The surface this binder covers runs from a pair of helices, across neighbouring loops, onto a group of strands, and it mixes nonpolar side chains, exposed backbone and charged residues. It belongs to a papain-family protein from flowering plants, the Peptidase C1A papain C-terminal domain-containing protein of Mesangiospermae.

Target sequence: MIAFHQDRIPFLRWAFSTVAAVEGINAIKTKKLVSLSEQELVDCDTTDENLGCNGGLMEMAFEYIKKEGGLTTEQNYPYRAEDGSCDTNRANARVVIIDGHENVPANNESALVRAAAHQPVSVGMDAEGTDLQFYAEGVYAGECGTELDHGVTIVGYGQTRDGTKYWIVKNSWGAEWGEKGYFRLKRDIAAKEGQCGIAMEPSYPIKNSPNPHPASSSKDEL

Starting design, an 89-residue minibinder: DEKLDELQEEFFDLAEEFVMEDLSEEEKDEVMEKLKKVADKILDERIKNGEKTEGEKEMILDFLVEFLERAKDAPPSMDTVVYLLMILK

Here is the predicted structure of the unmutated complex.
């Protein structure tokens, strides 16, 4: 039986990846970036208890949000950086819904680019035991493997003037790390798994239904 | 916050124009100036709401400008539109 604190960090990272992807598709559909609650996922997603504090899959968190009829805002259910009991009163104020999730074909950076062209994509990566923690700027192409232990979100892609292709990745290590909390990760490497395994387990939320609480001024229709 | 919602909708539309449309360099510069102005107003509203400081606003605007200059030649992607909004969060 393992009860180490370090095993609880991977789940928190998956929760941040989930929320960033949901915030992204909601912004595309509503033109507004609404900050959503990671703490609701930490406290209330019952699949978290079956995995302990050692982790979860963004796919399971997307299905939790679908099943519960949405996710509440960061303001209503603030982040506390620790496990807590589910506050059902706060969680009940559903603001953003999704209709499920889909996976991107694994180990295929071309498919990943096509998915990322449409919306932010949740991905796993190998971050433990790498020098990514010392990353400050530029395109990261450091030594890493494919043991996925960290959840992040692809929020763009591009290419430098000298032809180096990259992903733009939203991390959860704070705004002072990297490029304002983001990093650029080398794209289109020879290994099918992608740099640090970035192409191994991509997924994204599906949103075709409107949110339960439209903007107040739009509610003024007779 | 209804003002923030309206500003974000304006920013989104400009960001989509900048990123997704086939604009000339001059047209991109014009949209970029509009993006900077709306971003300034968004960050002022976030400061008013207690979400940001003036120092943070300055750093965020500098980062936005640097990214917009790099993004002039980037391929169209809705990710990039979302990323522009996330920069202001």
């Amino acid at each position: 039986m393992i009860a180490f604190h370090q095993d609880r960090i991977p789940f928190l990272r998956w929760a941040f990846s989930t929320v960033a992807a949901v915030e992204g598709i909601n912004a595309i559909k509503t033109k507004k970036l609404v900050s959503l609650s990671e703490q609701e996922l930490v406290d209330c997603d019952t699949t978290d208890e079956n995995l302990g504090c050692n982790g979860g899959l963004m796919e399971m968190a997307f299905e939790y949000i679908k099943k519960e009829g949405g996710l509440t805002t960061e303001q209503n259910y603030p982040y506390r950086a620790e496990d807590g009991s589910c506050d059902t009163n706060r969680a009940n104020a559903r603001v953003v819904i999704i209709d499920g999730h889909e996976n991107v074909p694994a180990n295929n950076e071309s498919a990943l680019v096509r998915a990322a062209a449409h919306q932010p994509v949740s991905v796993g990566m190998d971050a433990e035991g790498t020098d990514l923690q010392f990353y400050a700027e530029g395109v990261y192409a450091g030594e890493c493997g494919t043991e996925l232990d960290h959840g992040v979100t692809i929020v763009g892609y591009g290419q430098t003037r000298d032809g180096t292709k990259y992903w733009i990745v939203k991390n959860s290590w704070g705004a002072e790390w990297g490029e304002k909390g983001y990093f650029r990760l080398k794209r289109d490497i020879a290994a099918k798994e992608g740099q640090c395994g970035i192409a191994m387990e991509p997924s994204y939320p599906i949103k075709n239904s409107p949110n339960p609480h439209p903007a107040s001024s739009s509610k003024d229709e007779l | 916050d209804e003002k923030l919602d309206e500003l974000q909708e304006e920013f989104f539309d400009l960001a989509e124009e900048f990123v997704m449309e086939d604009l000339s360099e001059e047209e991109k510069d014009e949209v970029m100036e509009k993006l900077k102005k709306v971003a300034d107003k968004i960050l002022d509203e976030r400061i008013k709401n207690g979400e940001k400081t003036e120092g943070e606003k300055e750093m965020i605007l500098d980062f936005l400008v640097e990214f917009l200059e790099r993004a002039k030649d980037a391929p169209p992607s809705m990710d990039t539109v979302v990323y522009l909004l996330m920069i202001l969060k």

All structures and changes in binding described here are computed, and none has been checked by experiment. Each mutant is made from, and compared with, the best design so far, which we call the parent sequence.

In the starting model, the binder's helix 4 lies across target residues I28, P120 and V155. Helix 1 meets the target loop carrying K31, K32 and L33, while helix 3 reaches the target's E179 and K180.

The first mutant combines E9V and D13R in helix 1, where E9 rests against target K31 and D13 forms a salt bridge with it. In this variant, the binder's predicted hold on the target is weaker. V9 touches target K31 and K32, but R13 finds no lasting partner. Losing the salt bridge is a likely cost, although the two substitutions cannot be separated.

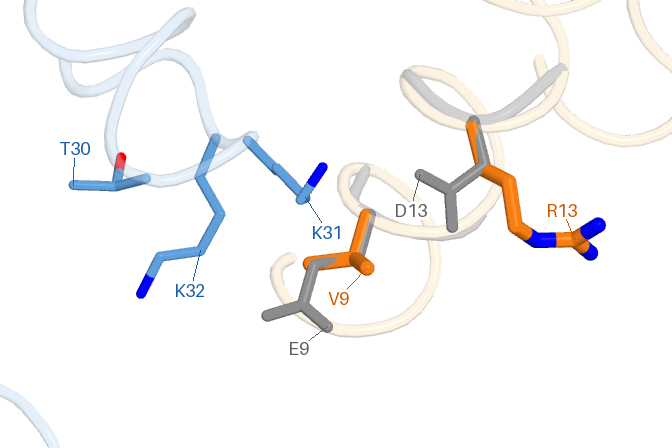
E9V and D13R beside target T30, K31 and K32, with old side chains in gray, new ones in orange and target residues in blue. In every panel, a dashed line is a polar contact in that particular model; the description keeps to bonds found in a majority of the models.

D79E lengthens a helix 4 residue that sits among target A116, Q119, P120, V155 and G156 and hydrogen-bonds to the G156 backbone. The modelled grip of this variant loosens. E79 keeps those contacts, reaches target I154 and adds a hydrogen bond to the V155 backbone. More contacts need not help: this site may accommodate a longer charged side chain poorly.

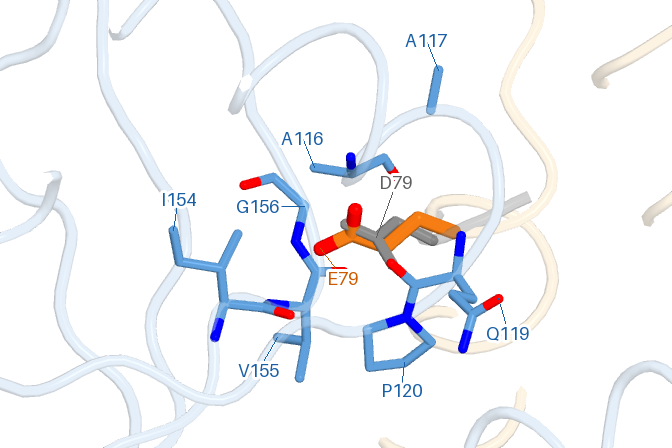
D79E among target A116, Q119, P120, I154, V155 and G156.

E9N and F12Y alter two helix 1 residues that touch target K31, with F12 also lying against I28. Predicted engagement of the target wanes sharply. N9 only grazes K31, while Y12 keeps that contact and hydrogen-bonds to the I28 backbone. Binder Q8 and L85 both lose target K32, suggesting that the pair disturbs the fit along this loop.

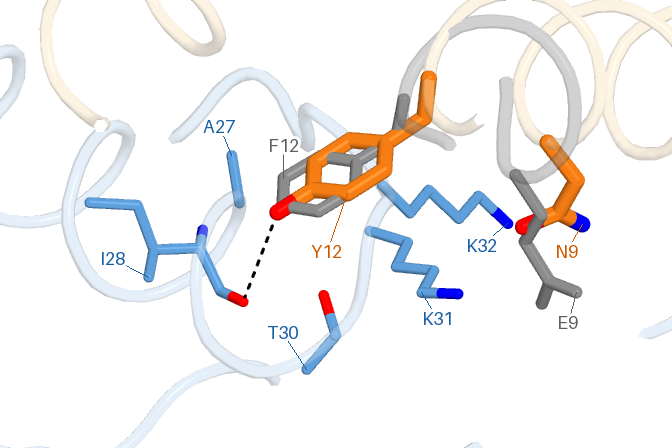
E9N and F12Y near target I28, K31 and K32.

M59E replaces a helix 3 methionine that just brushes target K180. Compared with the parent sequence, it is predicted to enhance affinity. E59 forms a salt bridge with K180, which probably outweighs a lost contact between binder K89 and target S35. M59E is carried forward.

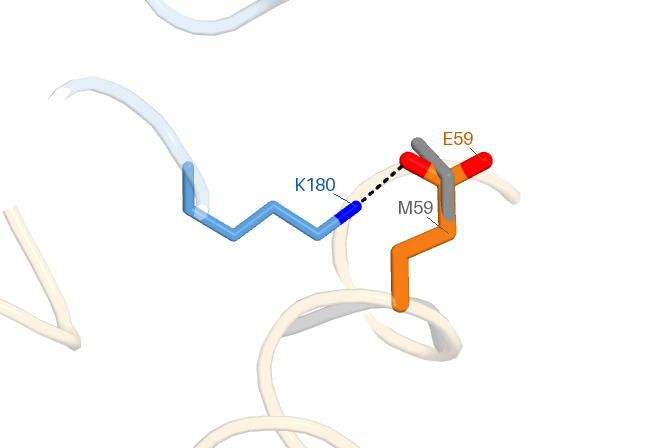
M59E beside target K180.

P75M changes a proline that leans on target Y157 from the loop before helix 4. The binder's computed hold is weaker. M75 still touches Y157, but binder S77 loses its hydrogen bond to the target's A116 backbone and binder D79 loses target P120, despite contacts gained elsewhere. The rigid proline may help position this stretch of the binder.

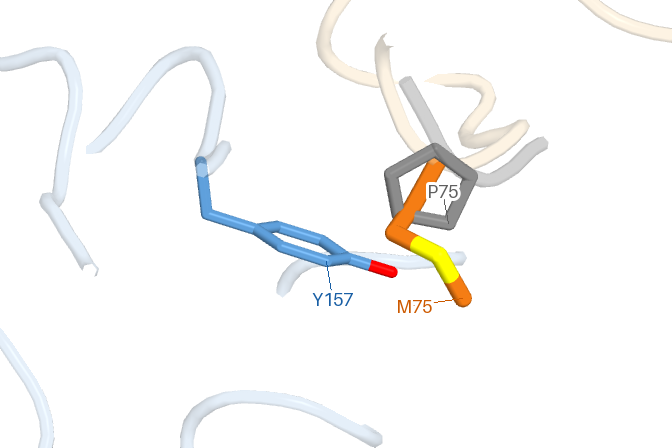
P75M beside target Y157.

T80E puts a charge in helix 4, where threonine makes only glancing contact with target V155. The predicted grip loosens greatly. E80 has no stable contact with the target. One plausible cause is that a second carboxylate, directly after binder D79, is hard to accommodate against this largely uncharged patch.

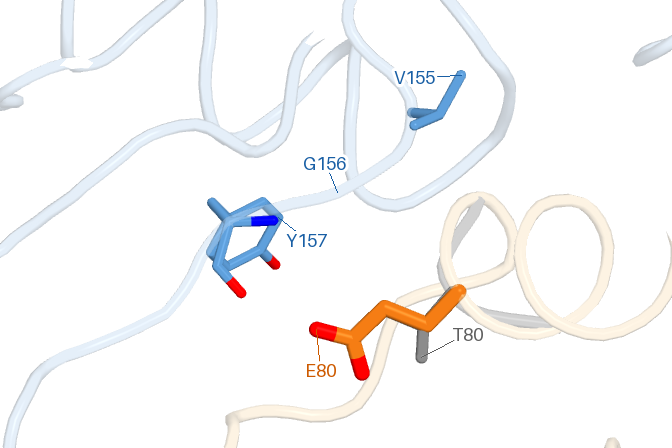
T80E near target V155, G156 and Y157.

The next mutant pairs T80E with E58K, at a helix 3 position that has no regular target partner. Modelled engagement wanes sharply. The binder adopts a different pose, in which neither K58 nor E80 holds on to the target. The adjacent acids at binder positions 79 and 80 remain a possible cause.

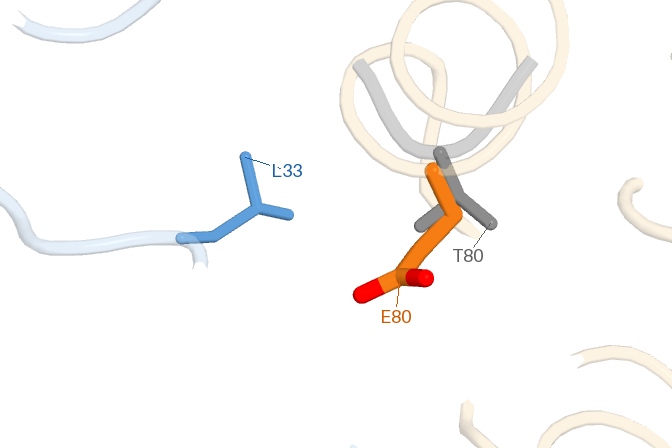
T80E near target L33, with the old binder laid onto the new pose.

Now T80E comes with D79S, so both the threonine near target V155 and the aspartate bonded to the G156 backbone change. The pair is predicted to enhance affinity over the parent sequence. S79 hydrogen-bonds to the backbone of target A116 and Q119, while E80 touches G156 and bonds to the Y157 backbone. Binder K89 also gains a hydrogen bond to target S35. A small, neutral residue at 79 probably fits better and relieves repulsion with E80, though D79S is never tested alone. The lesson is that a substitution must be judged together with its neighbours. Both are carried forward.

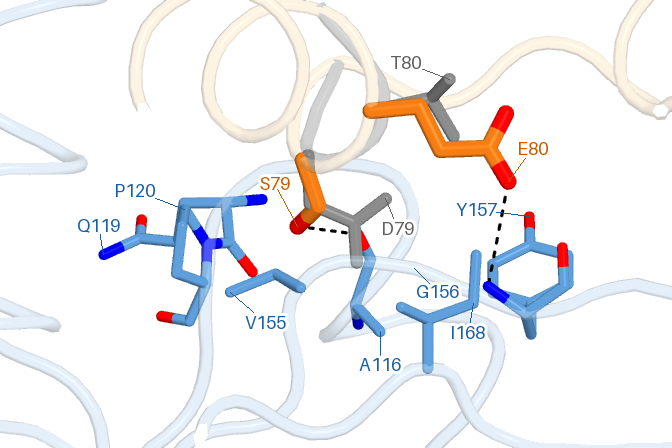
D79S and T80E among target A116, Q119, P120, V155, G156 and Y157.

I60T and F67Q make helix 3 more polar; I60 has no sustained target contact, and F67 by now only skims target I168. In this variant, the predicted hold is stronger. Neither new residue engages the target. Elsewhere, binder R70 no longer sits near the like-charged target R184, binder D13 packs against target K31, and binder S77 trades its hydrogen bond to target A116 for contact with A117. Reduced repulsion may help, but the contacts give no clear explanation. Both substitutions join the parent sequence.

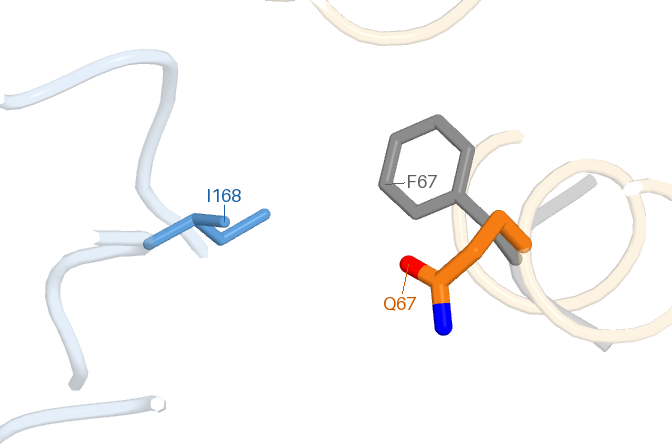
F67Q near target I168.

E80L and Y83F both lie in helix 4. In the current parent sequence, E80 lightly touches target V155 and I168, while Y83 sits against both and against Y182. The modelled grip neither tightens nor loosens appreciably. L80 remains marginal and F83 keeps the same partners, suggesting that the ring matters more than its hydroxyl. The parent sequence stays as it is.

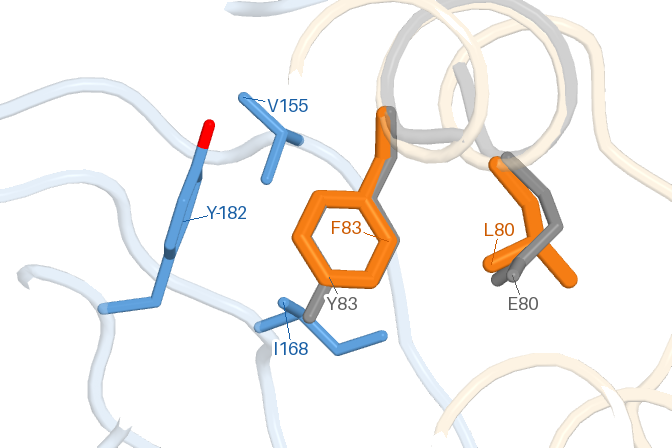
E80L and Y83F beside target V155, I168 and Y182.

F63Y and S77W enlarge a helix 3 residue lying on target E179 and K180 and a loop residue touching target A117 and Y157. Computed engagement wanes. Both new side chains keep those partners, but binder D13, P75 and M78 lose packing against target K31, Y157 and H118, respectively. The added bulk may shift the binder, though neither substitution can be blamed alone.

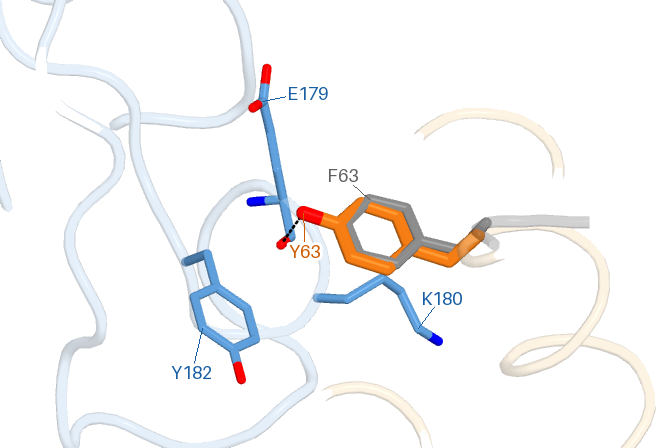
F63Y beside target E179, K180 and Y182.

S77G removes that same serine side chain, and is paired with Y83F at the ring facing target V155, I168 and Y182. The mutant is predicted to roughly preserve affinity. G77 has little contact, but the backbone of binder P76 gains a hydrogen bond to target Y157, perhaps in compensation. F83 again keeps its partners. Neither substitution is retained.

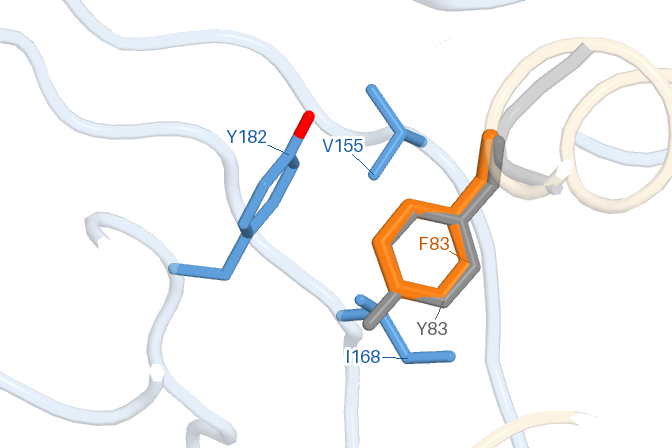
Y83F against target V155, I168 and Y182.

E58K in helix 3 and L84F in helix 4 change residues with no persistent target contact. The binder's predicted hold is essentially unchanged. The replacements also stay clear of the target, which probably explains the tolerance, and the parent sequence stands.

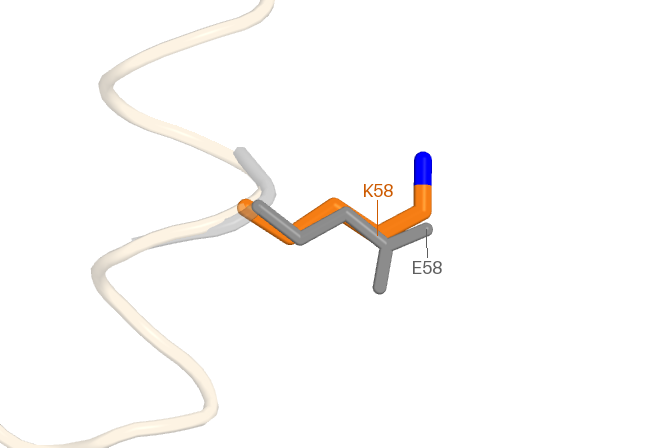
E58K, with no target residue close enough to draw.

L85I moves the branch point of a helix 4 side chain that rests on target L33. The computed grip stays about as tight. I85 also meets L33, so either nonpolar shape seems to serve. Leucine is kept.

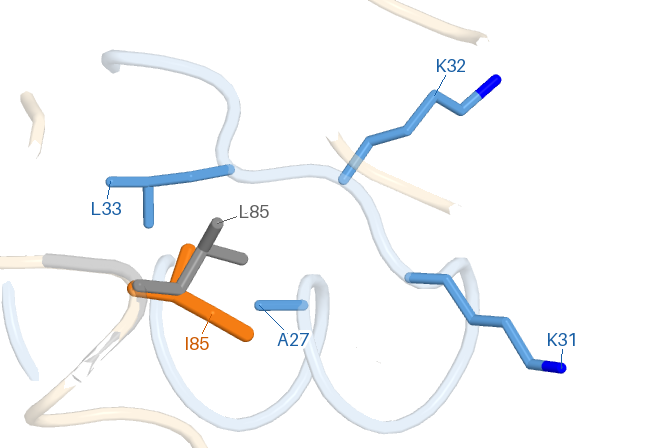
L85I near target A27, K31, K32 and L33.

F12I removes the helix 1 ring that contacts target I28 and K31. Predicted engagement persists at about the same level. I12 keeps K31 but loses I28, while binder V82 exchanges target P120 for A27. An aromatic ring appears dispensable here, but the substitution is not adopted.

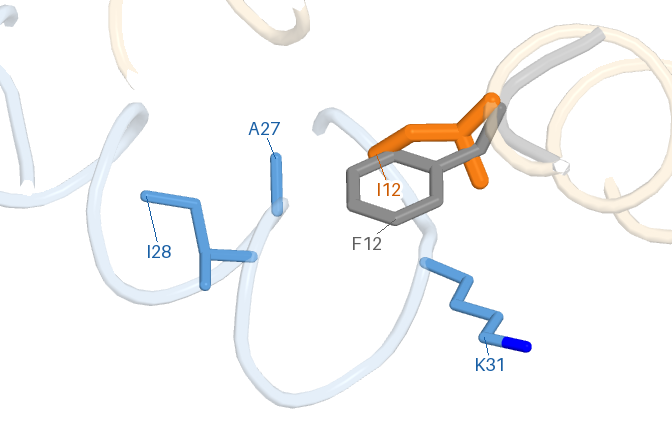
F12I near target A27, I28 and K31.

The best design overall carries M59E, I60T, F67Q, D79S and T80E. It is predicted to bind far better than the starting design, and its interface is modelled with confidence.

Final sequence: DEKLDELQEEFFDLAEEFVMEDLSEEEKDEVMEKLKKVADKILDERIKNGEKTEGEKEETLDFLVEQLERAKDAPPSMSEVVYLLMILK

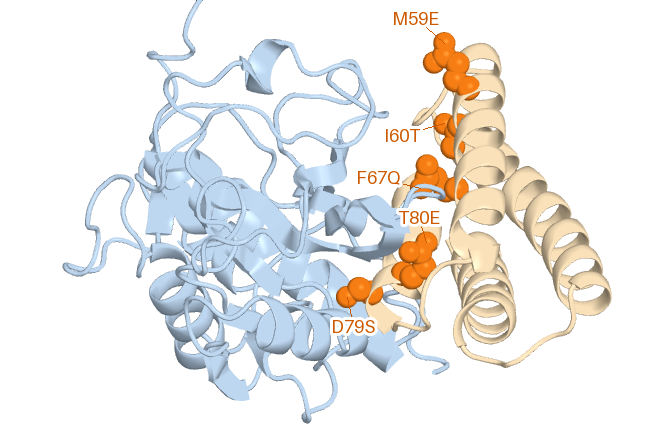
The whole final complex, with the target in pale blue, the binder in pale orange and side chains that differ from the start as orange spheres.

The predictions favor a binder whose helix 4 carries the interface through largely nonpolar side chains at M78, V82, Y83, L85 and M86, with phenylalanine tolerated at 83 and isoleucine at 85. They favor a small, neutral hydrogen-bonding residue at 79, and accept glutamate at 80 only alongside that serine. Around this core, they favor complementary charges, with binder D13, E59 and K89 facing target K31, K180 and E23, respectively. They also favor proline at 75, a nonpolar residue at 12, and the polar pair T60 and Q67. The changes to avoid are glutamate at 79, adjacent acids at 79 and 80, methionine at 75, and three combinations judged only as pairs: E9V with D13R, E9N with F12Y, and F63Y with S77W.